# Nanobody design review: a cystatin-like target

A tryptophan, with an arginine beside it in a loop, is the most distinctive residue of this site on a cystatin-like protein from Elasmobranchii (sharks and rays).

Target sequence: MAIDWQCRCAFIHIVFISVSTINQGLGSKSIHPHDKEVQNSLDFAVESFNTFSKDDHLFKVTRVVSARVEDLGGLLYILDAKLGRTQCRKGADENLTSCSSTEVAGLAKKFLCHFEVLSTFWRDEKYILQSNCKPLSRQE

Starting nanobody (VHH): EVQLVESGGGLVQTGDSLRLSCAASGSDLSDSTFAWFRQAPGKQRELVARVDDDGSTEYADFAKVRFTISRDTAKQTVYLQMSSLRPEDTAVYYCAVFPPRFLYWGQGTQVTVSS

Co-folded model of the target and the binder:
């Protein structure tokens, strides 16, 4: 009697651990960086990055390193991109598309960012699952 | 720091019912959408049901008759009542919450339906 209970508990823990490791990147496929939804997802992620950034200038995508898409109750865009500091200040009512990336020493900042953006099927809405950015100290 | 903890999964037989719970903590999520997703082995994760902050619900076609999503706003807890379970319902069930702009997942709870 007591043995049967302990076996059930152990089995449940084993199954839980195995399942929790399955989901990373499985079933994703490459998608062209110029795809419209890749660009829309990057714009959404970069808007969020700029909203929470403590820098007084806006950043924009300077290079898409990779783009992948996965079906996950919507389309999950898995994006690696380089962001660069622009000449435009936050709150100056400037259009980000007209902002140049700065190449001026002392003003240039770059990040390598990993974004995961879900576009849901039931609404035309986007959500950020991951937004992790590392500063880049030199061009690689 | 939003955290989601699912519970209520387990091994059941065809025709059984099961109630999943998901408790959210770390932020005020009263104005957020909650949802359940599931992922069967070798398949992609799919929406099961969602409930908005105003109580509106939407269901995947396979869930409309047999599953019911509900929430307790005071406890920040969402539930999935599953009835007439079938072997094809076997999956890891994930709770999700959608505050503005962001999505957070739980770790998942296994549901296994034996024939």
């Amino acid at each position: 009697m007591a043995i049967d209970w302990q076996c059930r508990c152990a089995f449940i823990h084993i199954v839980f651990i195995s399942v929790s490791t399955i989901n990373q990147g499985l079933g994703s496929k490459s998608i062209h960086p110029h795809d419209k939804e890749v660009q829309n997802s990057l714009d959404f992620a970069v808007e969020s990055f700029n909203t929470f950034s403590k820098d007084d200038h806006l950043f924009k995508v300077t290079r898409v390193v990779s783009a992948r898409v996965e079906d996950l109750g919507g389309l999950l865009y898995i994006l690696d991109a380089k962001l660069g500091r622009t000449q435009c200040r936050k709150g100056a009512d400037e259009n980000l598309t007209s902002c140049s990336s700065t190449e001026v020493a002392g003003l240039a900042k770059k990040f390598l960012c990993h974004f995961e953006v879900l576009s849901t099927f039931w609404r035309d809405e986007k959500y950020i699952l991951q937004s992790n950015c590392k500063p880049l100290s030199r061009q690689e | 720091e939003v955290q989601l903890v699912e519970s209520g999964g387990g091994l059941v037989q065809t025709g059984d019912s099961l109630r999943l719970s998901c408790a959210a903590s770390g932020s005020d999520l009263s104005d957020s959408t909650f949802a359940w997703f599931r992922q069967a082995p070798g398949k992609q994760r799919e929406l099961v049901a969602r409930v908005d902050d105003d109580g509106s619900t939407e269901y995947a076609d396979f869930a409309k008759v047999r599953f019911t999503i509900s929430r307790d706003t005071a406890k920040q807890t969402v539930y999935l009542q599953m009835s007439s379970l079938r072997p094809e319902d076997t999956a890891v069930y994930y709770c999700a919450v959608f505050p503005p702009r962001f999505l957070y997942w739980g770790q998942g709870t296994q549901v296994t339906v034996s024939s």

All structures and binding outcomes here are predictions, with no experimental measurements behind them. Numbering is sequential along each chain rather than by an antibody scheme. Each design edits the incumbent, the best binder so far.

## 1. D52N, F98L, F102V, L103I

D52N in CDR2 with F98L, F102V and L103I in CDR3 is a predicted regression from the starting nanobody. Neither binder can be placed reliably on the target, so contacts cannot explain the difference.

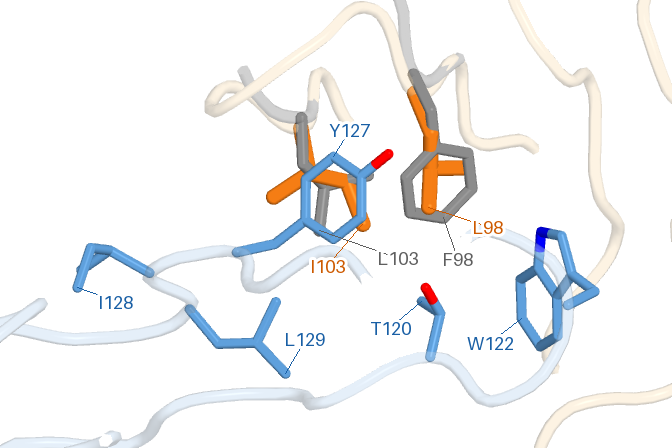
L103I and F98L near target W122, Y127 and L129, with old side chains gray, new ones orange and target residues blue. In every panel, a dashed line is a polar contact in that particular model; only those that persist from model to model count as bonds in the text.

## 2. F102V

F102V alone is predicted to bind more loosely than the incumbent. Valine offers less hydrophobic surface than phenylalanine, but without a dependable pose that explanation is a guess.

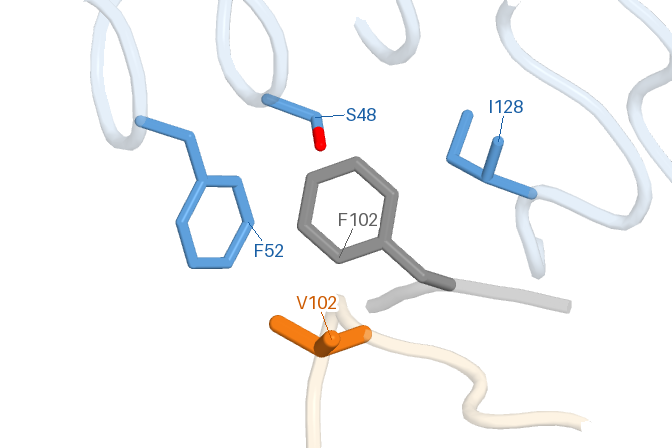
F102V beside target S48, F52 and I128.

## 3. P99M, R101A, F102V, L103Y

Introducing P99M, R101A, F102V and L103Y into CDR3 lowers predicted affinity. The binding geometry remains unresolved. F102V is unfavorable alone, so this says little about its companions, and the starting nanobody stays.

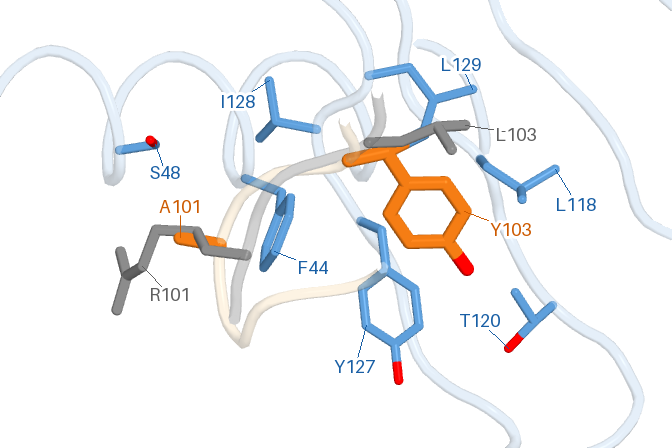
R101A and L103Y near target F44, Y127, I128 and L129.

## 4. D52E, D53E

The complex with the D52E, D53E variant is modelled as far tighter than the incumbent's. A credible pose emerges, in which binder E52 forms a salt bridge with target R123 and binder E53 grazes the same arginine.

Glutamate keeps aspartate's charge and adds a methylene, so extra reach plausibly lets CDR2 meet the target loop. Both edits carry forward and share the credit.

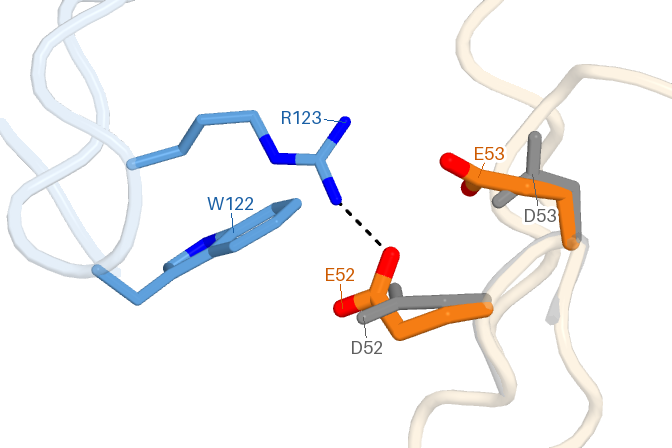
D52E and D53E beside target W122 and R123.

## 5. P99H

The P99H variant is expected to gain affinity and becomes the incumbent. Proline and histidine both merely brush target Y127, but the pose shifts and binder F98 gains packing against target T120. Removing proline's backbone constraint may let CDR3 settle differently.

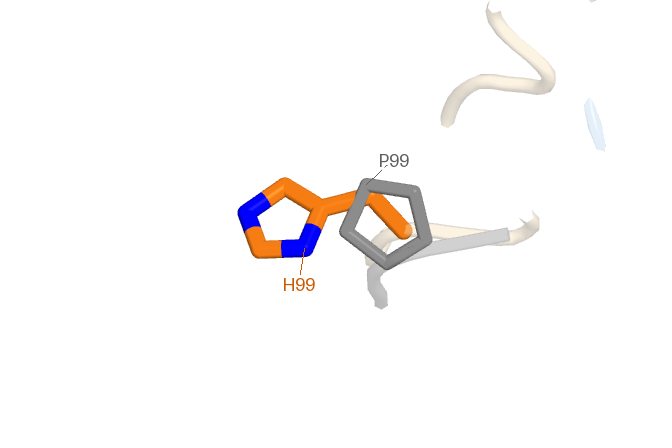
P99H, with no target residue close enough to draw.

## 6. R101G

In predicted binding, R101G is a large step backward. The incumbent's R101 makes a salt bridge with target E47 and a backbone hydrogen bond with target I128, while the variant has no trustworthy pose. Lost charge or added flexibility could be responsible, at least with these CDR3 neighbors.

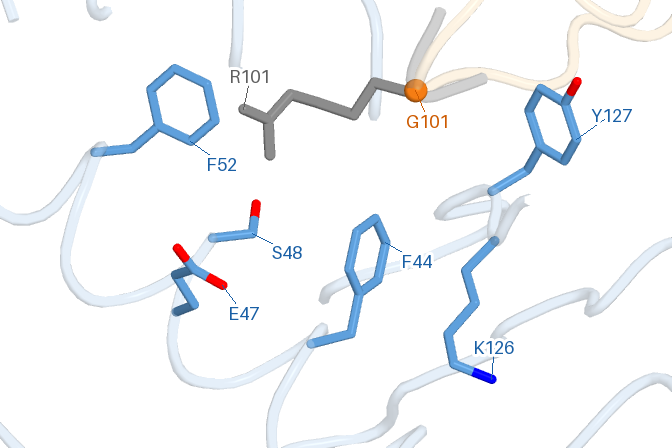
R101G near target F44, E47, S48 and F52.

## 7. E52D, L103W

E52D with L103W is a large computed regression from the incumbent. Before the edits, binder E52 pairs with target R123, and binder L103 rests on target L129 while bonding to the backbone of target I128. Afterwards the binder has no clear placement. The shorter acid may fall short, or the indole may crowd the strand; this design cannot separate the two.

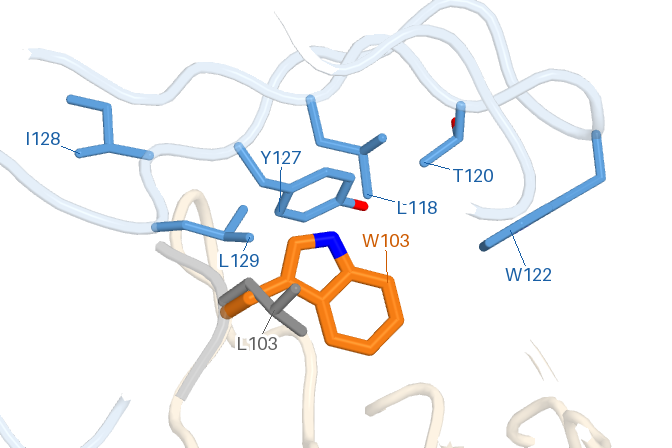
L103W among target L118, Y127, I128 and L129.

## 8. E58G, P100R, R101G, L103G

E58G, P100R, R101G and L103G together are predicted to bind more tightly than the incumbent, and all carry forward. Binder positions 58 and 100 make no consistent target contact before or after. Binder G101 and G103 keep their backbone hydrogen bonds to target I128, giving up the salt bridge to target E47 and the packing on target L129.

As the pose shifts, binder framework residue L47 gains a backbone hydrogen bond with target L72, and binder F98 leaves target T120. R101G, so costly alone, is tolerated here, so its salt bridge is not essential. Perhaps replacing the adjacent proline and the leucine lets the loop fit the strand differently, though no edit is isolated.

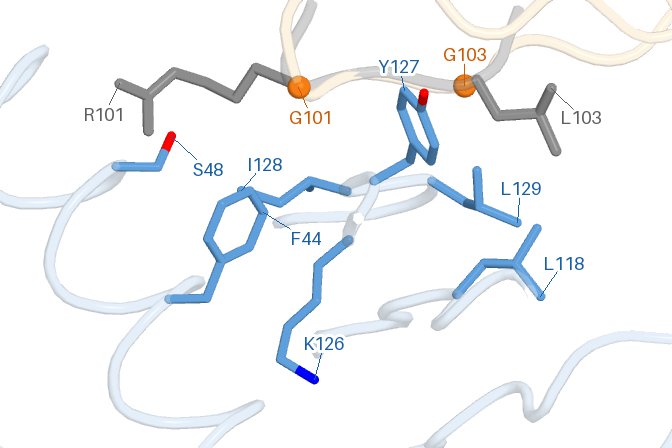
R101G and L103G along target K126, Y127, I128 and L129.

## 9. F98W

Introducing F98W sharply lowers predicted affinity. Binder F98 nestles against target L118, W122 and Y127, and with tryptophan no convincing pose remains. The larger ring system probably overfills that hydrophobic space.

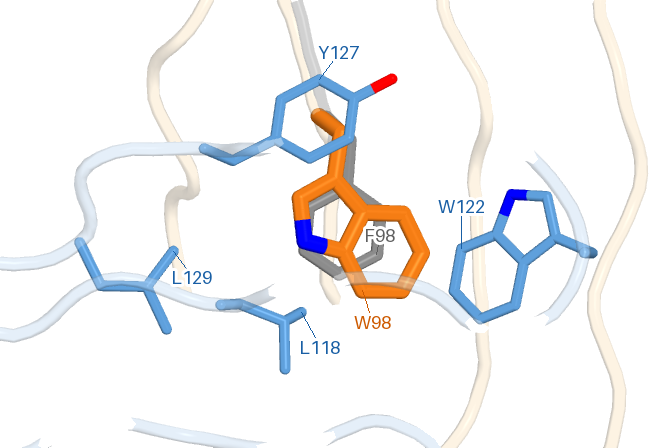
F98W among target L118, W122 and Y127.

## 10. R50I, E53Q, G101F, F102L

The complex with the R50I, E53Q, G101F, F102L variant is modelled as far looser than the incumbent's. In CDR2, I50 only skims target W122 where R50 packed against it. Neutral Q53 loses the salt bridge that the incumbent's E53 now makes with target R123.

Binder F101 gains packing along the target helix, including F44 and F52, while binder L102 keeps target F52 but loses target I128. In the shifted pose, binder E52 gains a hydrogen bond to target Y127, but both backbone bonds to target I128 disappear, as does packing on target L72 and L118. The new contacts apparently cannot repay these losses.

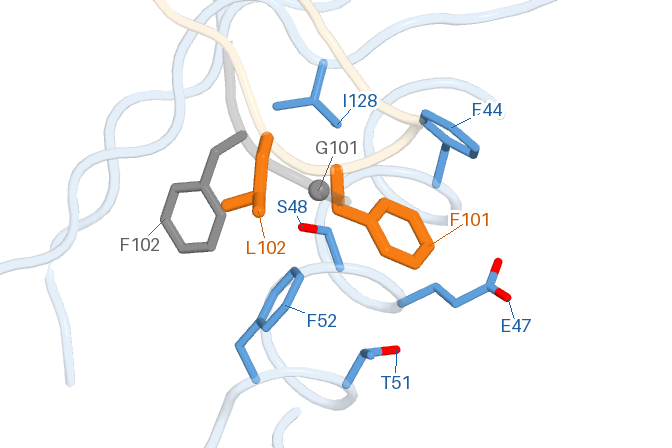
G101F and F102L near target F44, F52 and I128.

## 11. T33E

The T33E variant is expected to roughly keep the incumbent's affinity and is not adopted. In CDR1, T33 lies against target W122. Glutamate retains that contact and adds a hydrogen bond to it, plus packing and a salt bridge with target R123. The extra contacts bring no evident gain, perhaps because desolvating the charge or shifting the pose offsets them.

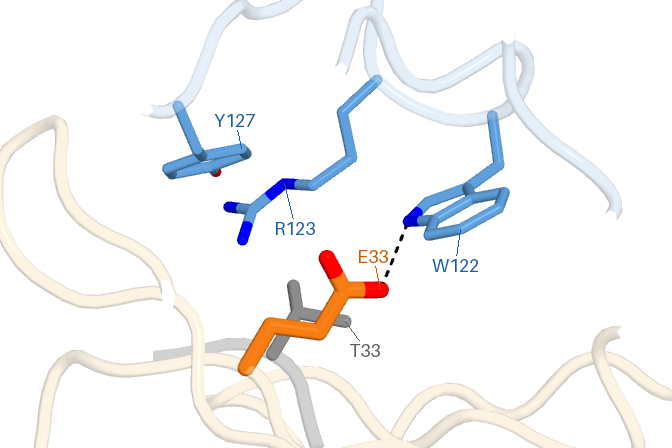
T33E beside target W122, R123 and Y127.

## 12. R50K, E52N, E53I, Y104K

In predicted binding, R50K, E52N, E53I and Y104K together are a major step backward. The incumbent's R50 leans on target W122, its two acids pair with target R123, and its Y104 has no lasting contact. The variant cannot be positioned with confidence. Removing both negative charges is a likely cause, though the lysines may contribute.

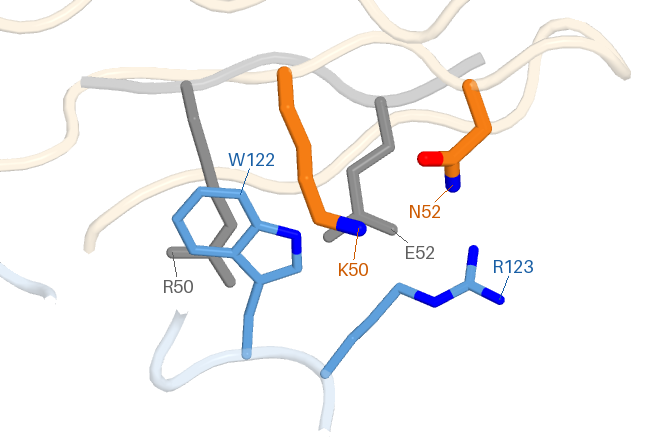
R50K and E52N beside target W122 and R123.

## 13. R50L, G101S, F102L, G103A

R50L, G101S, F102L and G103A amount to a large computed regression. All the edited positions keep their contacts, and binder S101 and A103 even add packing on target F44 and L129, respectively.

Local contacts therefore do not explain the result. The pose shifts, making some new contacts but separating binder F37, Q44 and F98 from target L72, G27 and L118, respectively. That wider rearrangement may be the cost.

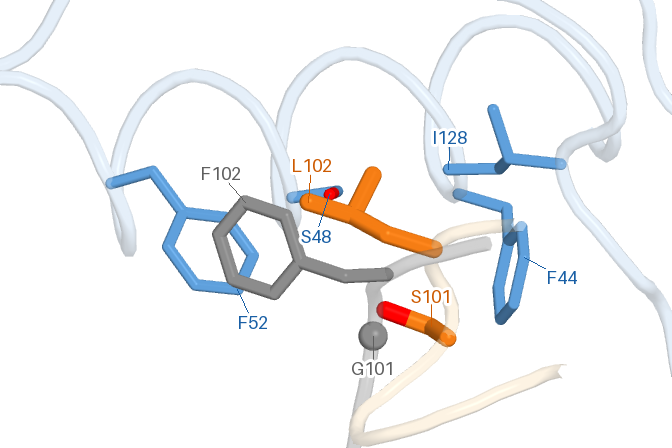
F102L and G101S near target F44, F52 and I128.

## 14. E53N, F102N

E53N with F102N is predicted to bind more loosely than the incumbent. Binder N53 keeps only a glancing contact with target R123 in place of a salt bridge, and binder N102 loses the ring's packing on target F52 and I128. Either loss could matter, and a new salt bridge from binder R45 to target E70 in the altered pose seems insufficient compensation.

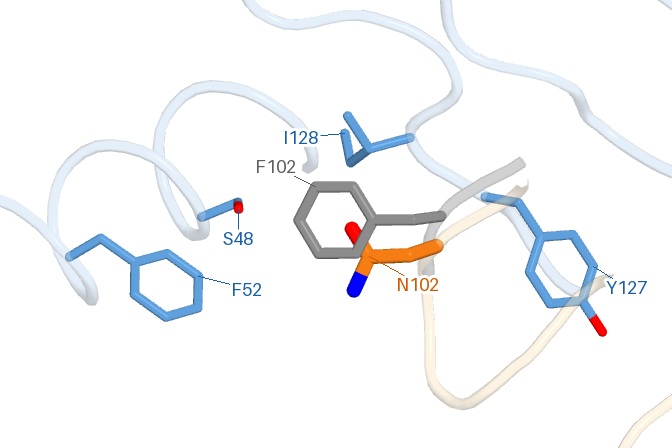
F102N near target F52, Y127 and I128.

## 15. F98Y

Introducing F98Y greatly lowers predicted affinity. The incumbent's ring sits against target L118, W122 and Y127, yet one added hydroxyl leaves the binder without a reliable pose. Together with F98W, this suggests a snug space with little tolerance for extra bulk or polarity.

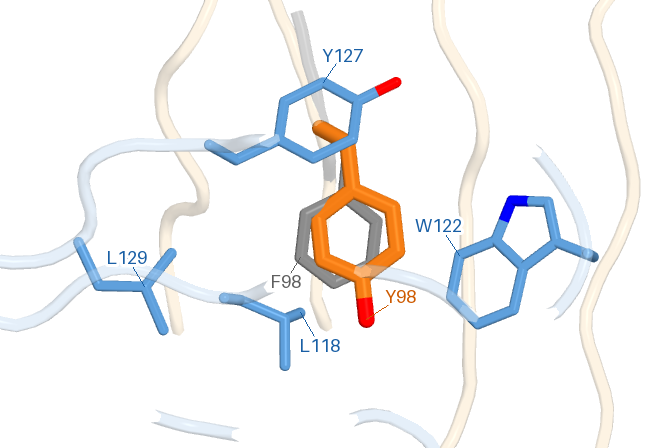
F98Y among target L118, W122 and Y127.

## The best design and what the target wants

Design 8 is the best overall, carrying D52E, D53E, E58G, P99H, P100R, R101G and L103G. It is predicted to bind far better than the start, with a confidently modelled interface.

Final sequence: EVQLVESGGGLVQTGDSLRLSCAASGSDLSDSTFAWFRQAPGKQRELVARVEEDGSTGYADFAKVRFTISRDTAKQTVYLQMSSLRPEDTAVYYCAVFHRGFGYWGQGTQVTVSS

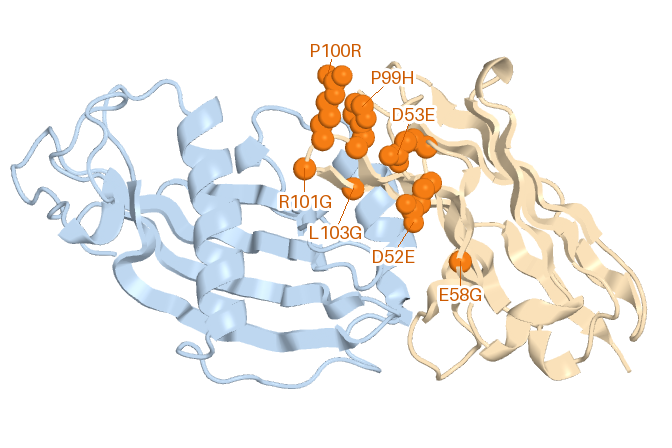
The final complex, with the target pale blue, the binder pale orange and side chains that differ from the start as orange spheres.

At the target loop, the predictions favor glutamates at binder positions 52 and 53 to pair with target R123, and binder T33 and R50 against target W122. Binder position 98 wants phenylalanine to fit target L118, W122 and Y127.

Along the strand, they favor backbone hydrogen bonds from binder positions 101 and 103 to target I128, with binder F102 against target F52 and I128. Glycines serve at 101 and 103 in the context of design 8, and histidine is preferred to proline at 99. The binder framework completes the interface: F37 and L47 meet target L72, Q44 meets target G27 and D71, and W105 covers target L129.

The predictions argue against enlarging binder F98, shrinking binder F102 or making R101G alone. Shortening or neutralizing the CDR2 glutamates also looks unfavorable, though that evidence comes from combined edits. Preserving the existing fit appears to matter more than adding contacts.